Side-chain substitutions in a minibinder against RsfS

The binder covers a surface of the ribosomal silencing factor RsfS made of strands, neighbouring helices and the loops around them, where aromatic and aliphatic side chains lie among polar and acidic ones. It is a 67-residue minibinder that meets this surface with its opening loop and first two helices.

Target sequence: MLSDMESIRSTIEEIIDQNKGHDIVTFDVQNKTVIAKYMIIASGDSSRHVKALAEHVIKSLKPHDKIDVEGMDEGNWVVLNFQGIMVHIFRPEVREYYKIEELWN

Starting binder sequence: SPIKLSKKALEAAILIDGVEYGLIKSAEEIDKVAEQLKKFSKKELEEILDLVNSGKFKTMEEVLKAV

Here is the predicted structure of the unmutated complex.
Amino acid sequence: MLSDMESIRSTIEEIIDQNKGHDIVTFDVQNKTVIAKYMIIASGDSSRHVKALAEHVIKSLKPHDKIDVEGMDEGNWVVLNFQGIMVHIFRPEVREYYKIEELWN
Amino acid sequence: SPIKLSKKALEAAILIDGVEYGLIKSAEEIDKVAEQLKKFSKKELEEILDLVNSGKFKTMEEVLKAV
């Protein structure tokens, strides 16, 4: 059972890394915004790979609690939310265009 | 961008571009705008993103009123 925020965050990062996701960056935003507690940002090589990464995370987390998922049909930018941990999985060119990290720098 | 985005991705894109264009200037404004964006449809969020990127507005309040 995933029982705390650090364990859940670490599990998500590990799943993405093990499945060849790359450029994984995590922001602790608990004291900066009410939108999320953590934001994990990662890239997949293609829309198919982005969707596969999201599916691996969903499969691991769904038995434990509700997970909100958007963007799965297109696979350009998938957004997951699990207990206040937001996960953003991008195609690289979409990530470069939007530069989501700049919200927190 | 012609890339099709989900509703939550559109909300995030508006916040990012709002900060970039100087329409959002603090963390408190990020939170306020994020809450306001939840009330719009996906089509309206596409319009909001276009307005933000137009460079014609000085505040997010002005952008949201134009929709």

All structures and changes in binding described here are computed from modelled interfaces, not measured. Each round alters binder residues in the best design so far and is judged against that design.

Q: Binder I16, in the first helix, rests against target I100 and L103. What does I16→F do?

A: It is predicted to weaken binding greatly. The variant has no reliable placement on the target, so its contacts are unknown. A rigid ring may fit poorly here.

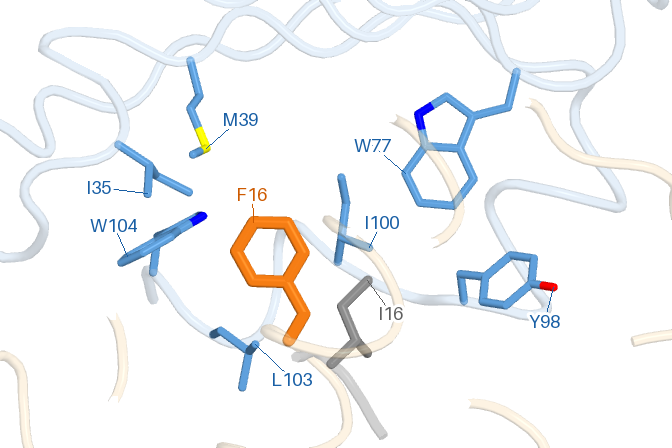
I16→F near target Y98, I100 and L103, with the old side chain gray, the new one orange and target residues blue. Throughout, dashed lines are the polar contacts of just the one model drawn; the text follows the consensus of the predictions, so the two can differ.

Q: Binder A9, also in the first helix, lies against target W77. How does A9→Y fare?

A: The substitution is predicted to be strongly deleterious, and no convincing complex emerges. The space beside W77 probably cannot hold a tyrosine.

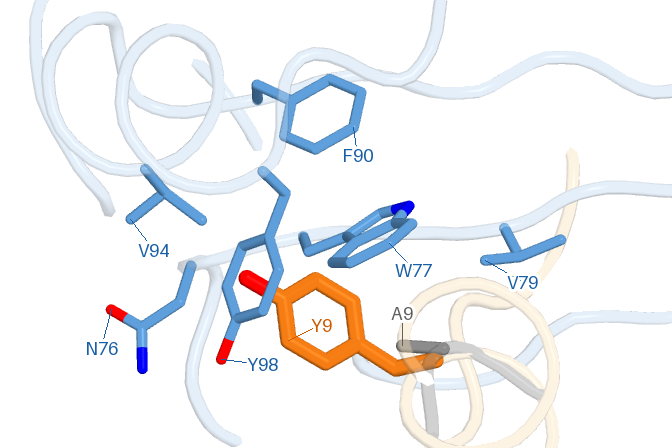
A9→Y laid onto the earlier design's pose, near target W77, V79 and Y98.

Q: One helical turn along, binder A12 also touches target W77. What follows from A12→E?

A: This is predicted to strengthen binding, and E12 is carried forward. The glutamate keeps the W77 contact and reaches target H88, while binder V19 gains contact with target L103. The longer side chain likely fills space that alanine leaves empty.

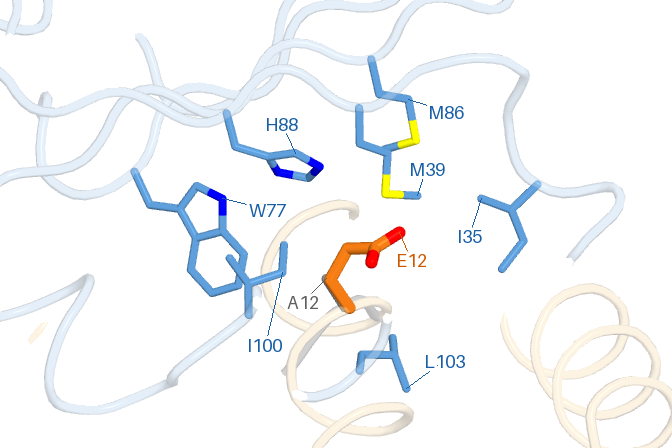
A12→E with target W77, H88 and L103.

Q: In the second helix, binder D31 sits against target T33 and V34, hydrogen bonding to T33 and the V34 backbone. What is the effect of D31→N?

A: It is predicted to weaken binding, so D31 stays. Asparagine keeps its hold on T33 but loses V34, backbone hydrogen bond included. Binder V19 also parts from target L103, and binder E20 from the like-charged target E102. A carboxylate plausibly accepts this loop's hydrogen bonds better than an amide does.

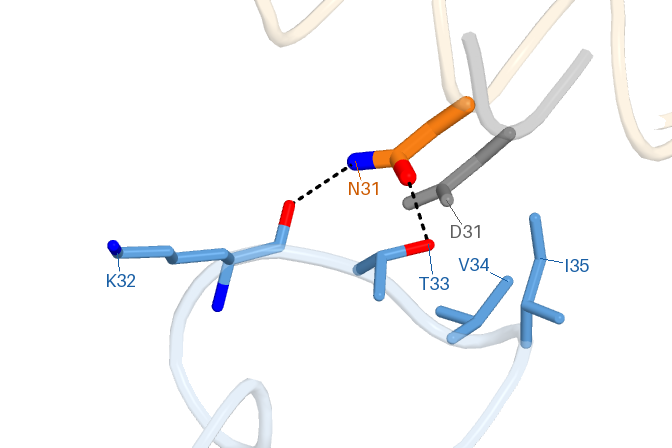
D31→N beside target K32, T33, V34 and I35.

Q: Binder V19, in the first helix, touches target L103, and binder A34, in the second, touches target I35. What happens with V19→F and A34→I together?

A: The pair is predicted to be neutral and is not kept. Both positions retain their partners. Binder L15 and I30 gain contact with target L103 and W104 respectively, while binder I3 loses target V94 and binder A13 loses target W77. These gains and losses may cancel.

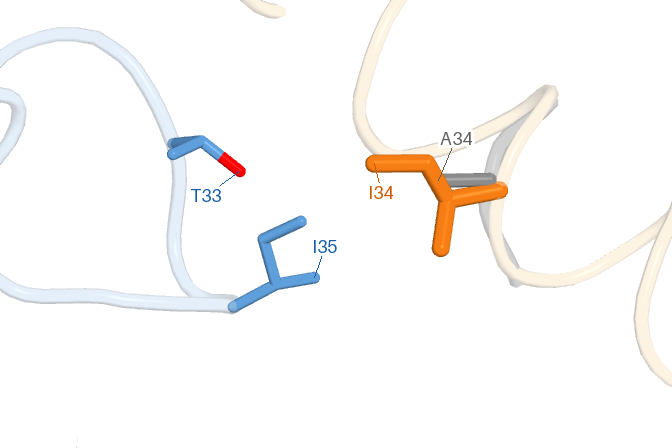
A34→I beside target T33 and I35.

Q: Binder E12 meets target W77 and H88, and binder A34 meets target I35. What comes of E12→D with A34→T?

A: Together they are predicted to weaken binding sharply, leaving no dependable bound structure. Aspartate may be too short, or branched threonine may sit badly in the helix, but their effects cannot be separated.

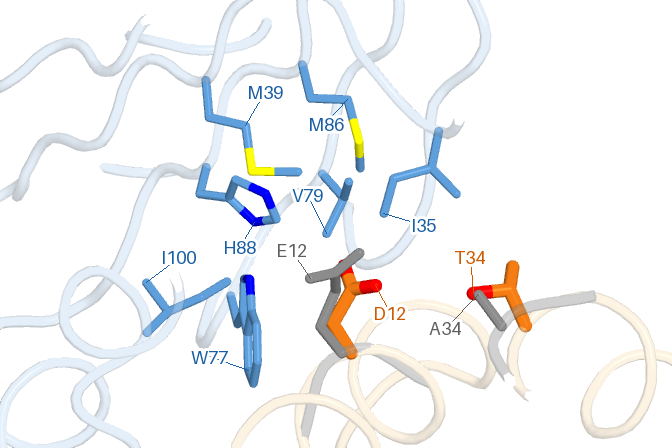
E12→D and A34→T with target I35, W77 and H88.

Q: Binder A9 still faces target W77. What does A9→W do?

A: Like tyrosine, tryptophan is predicted to be strongly deleterious, with no trustworthy placement of the binder. Both results suggest that the helix runs too close to the target here to admit a large ring.

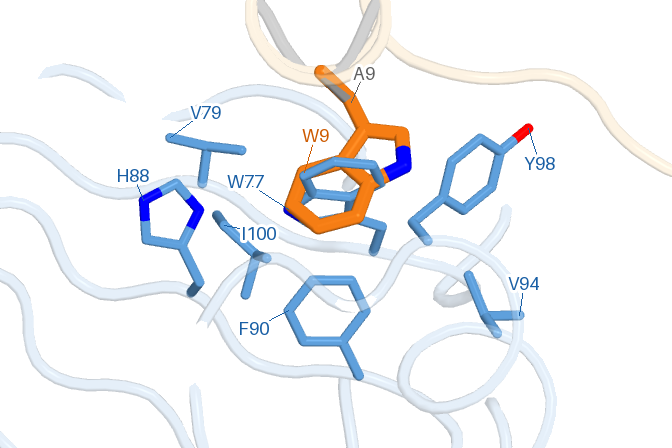
A9→W laid onto the earlier design's pose, near target W77, F90 and Y98.

Q: Binder K8, in the first helix, touches target E70, V79 and M86, and its backbone hydrogen bonds to E70. Binder D31 holds target T33 and V34. How does K8→E with D31→S fare?

A: The combination is predicted to weaken binding greatly, and the complex cannot be modelled with confidence. Repulsion from target E70 and lost hydrogen bonds at the T33 loop are both plausible, but neither is isolated.

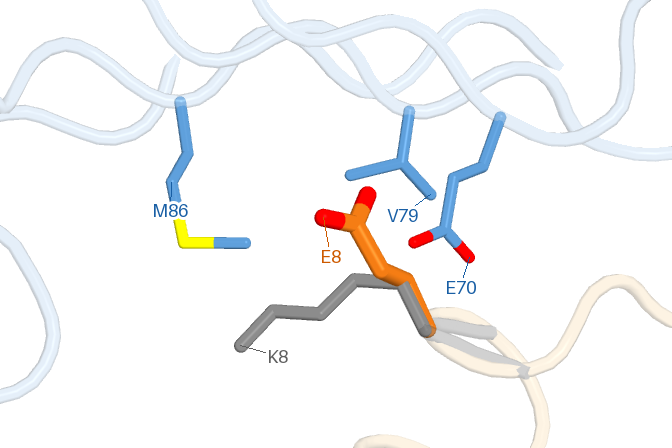
K8→E laid onto the earlier design's pose, near target E70, V79 and M86.

Q: In the opening loop, binder I3 touches target N76 and V94, and binder S6 touches target E70. What follows from I3→H with S6→Y?

A: This pair is predicted to be highly deleterious, and the bound arrangement becomes uncertain. Histidine may suit V94 poorly, or tyrosine may crowd E70; either or both could be responsible.

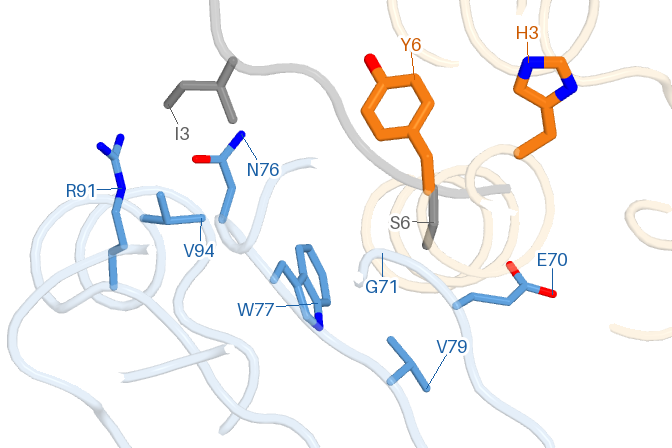
I3→H and S6→Y laid onto the earlier design's pose, near target E70, N76 and V94.

Q: Binder K8 lies along target E70, V79 and M86, while L15, in the same helix, only grazes target I35 and L103. What happens with K8→L and L15→V?

A: They are predicted to weaken binding severely, with no reliable contacts to explain why. Both introduce different branching, and valine is a poor helix former, but neither can be blamed alone.

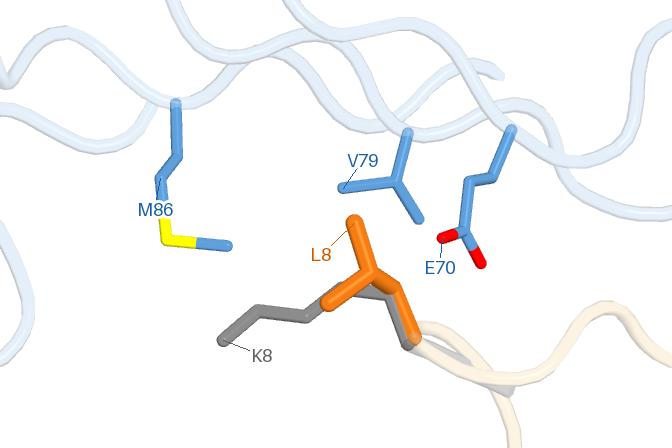
K8→L with target E70, V79 and M86.

Q: Binder I16 makes nonpolar contact with target I100 and L103. What is the effect of I16→K?

A: It is predicted to strengthen binding greatly, and K16 joins E12 in the best design so far. Lysine keeps both partners, adds target K99 and hydrogen bonds to the backbone of target Y98, although binder A13 loses target W77. Its flexible chain probably preserves the nonpolar contact while its amine makes a bond that neither isoleucine nor phenylalanine can offer.

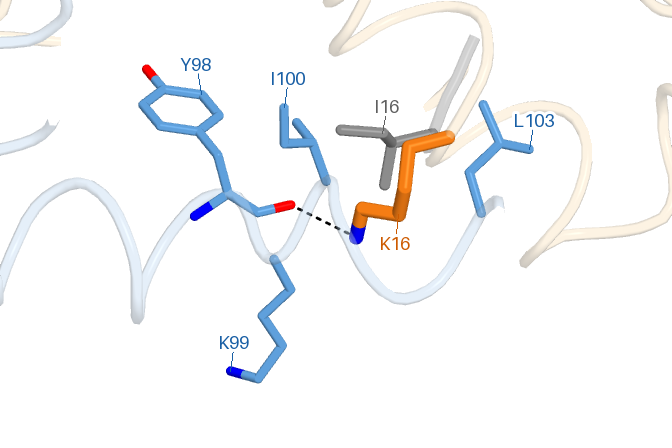
I16→K with target Y98, K99, I100 and L103.

Q: Binder V19 leans on target L103. How does V19→E fare?

A: The substitution is predicted to be neutral, so valine stays. Glutamate also touches L103, perhaps with its charge left out in solvent.

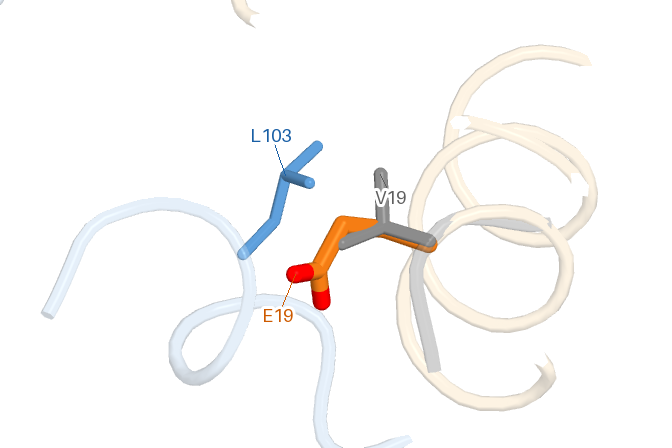
V19→E beside target L103.

Q: Binder K8 now touches target V79 and M86 and keeps its backbone bond to target E70. Binder D17, in the same helix, has no steady partner. What comes of K8→M with D17→F?

A: The pair is predicted to be beneficial, and both are carried forward. M8 keeps the backbone bond and lies against target D68, E70 and V79, F17 meets target Y98, and binder K16 gains a salt bridge to target E102. Added nonpolar contact may help, as may removing an acid near an acidic surface, but the credit cannot be divided.

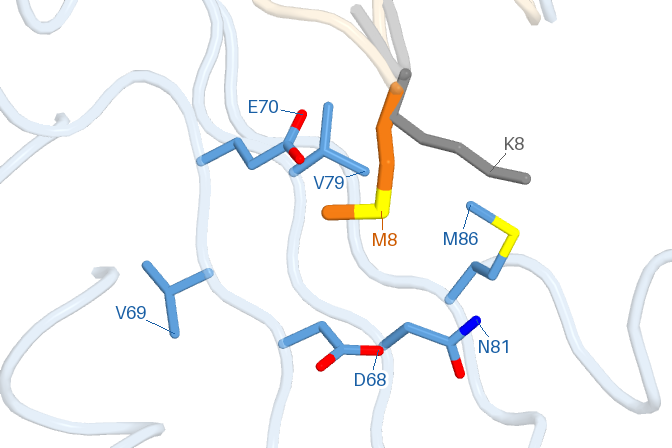
K8→M with target D68, E70, V79 and M86.

Q: Binder I3 sits against target N76 and V94. What does I3→M do?

A: It is predicted to leave binding about the same and is not kept. Methionine reaches the same partners, suggesting that either nonpolar shape serves.

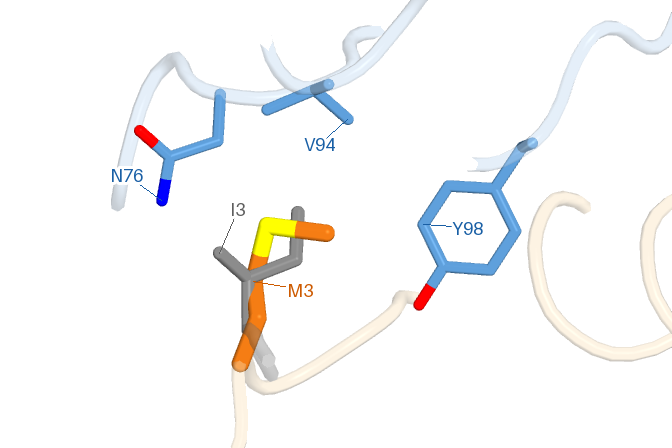
I3→M with target N76, V94 and Y98.

Q: Binder M8 contacts target D68, E70 and V79. What follows from M8→R?

A: Arginine is predicted to be neutral, so M8 remains. R8 keeps the backbone bond to E70 and touches target V79 and M86, while binder E12 trades target I100 for M86. Long, flexible side chains seem interchangeable here, which hints, without proof, that F17 matters more in the earlier paired gain.

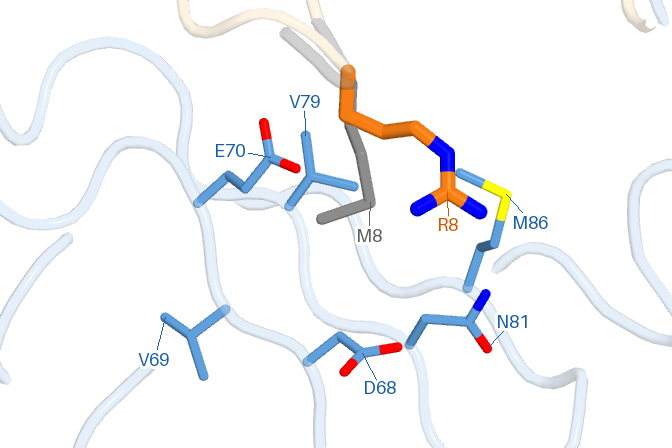
M8→R with target D68, E70, V79 and M86.

Q: Binder V19 still touches target L103. What happens with V19→M?

A: Predicted binding is essentially unchanged, and valine stays. Methionine keeps the L103 contact, while binder S1 loses a hydrogen bond to target Y98. Position 19 appears tolerant of varied chemistry.

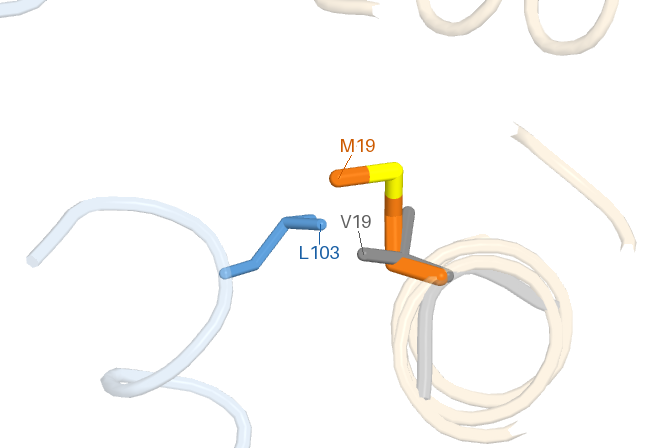
V19→M beside target L103.

Q: Binder K7, early in the first helix, hydrogen bonds through its backbone to target E70. What is the effect of K7→D?

A: The charge reversal is predicted to be neutral and is not kept. The bond survives, though D7 lies near the like charge of E70. The side chain probably matters little because the backbone makes the contact.

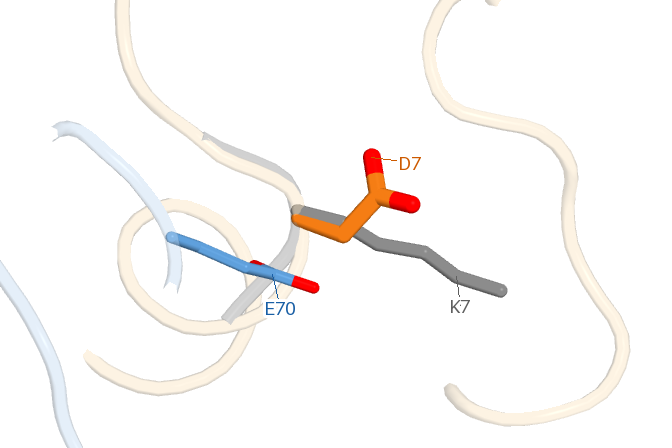
K7→D beside target E70.

Q: Binder E12 now touches target W77, H88 and I100. How does E12→F fare?

A: It is predicted to be neutral, so E12 stays. The ring contacts target I35, M39, W77, M86 and H88, while binder L15 gains target L103 and binder F17 gains target Y97. The contacts do not explain why this broader fit brings no gain, but the tie suggests that filling the space matters more than charge.

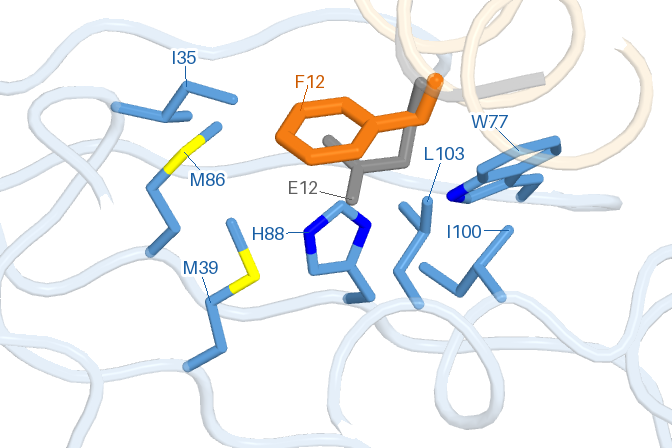
E12→F with target I35, M39, W77, M86 and H88.

The best design overall carries K8→M, A12→E, I16→K and D17→F, which together are predicted to strengthen binding greatly over the start. Its interface is modelled with confidence.

Final binder sequence: SPIKLSKMALEEAILKFGVEYGLIKSAEEIDKVAEQLKKFSKKELEEILDLVNSGKFKTMEEVLKAV

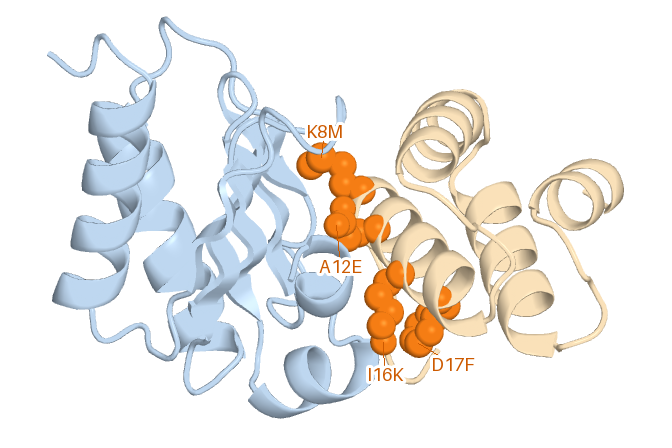
The whole final complex, with the target pale blue, the binder pale orange and side chains that differ from the start as orange spheres.

Against this target, the predictions favor a helix laid across target W77 and Y98, supported by binder L5, A9 and A13. They favor a small residue at binder position 9, a larger one such as glutamate or phenylalanine at 12 to reach target H88, and lysine at 16 to engage the target's Y98 backbone and E102. A long, flexible residue at 8 together with phenylalanine at 17 is also favored. The binder backbone at 7 and 8 bonds to target E70, and aspartate at 31 holds the target's T33 and V34 loop.

Binder positions 7 and 19 appear permissive, and 3 accepts isoleucine or methionine. The predictions argue against large rings at 9, phenylalanine at 16 and asparagine at 31. They also disfavor E12→D with A34→T, K8→E with D31→S, I3→H with S6→Y, and K8→L with L15→V, though only as pairs.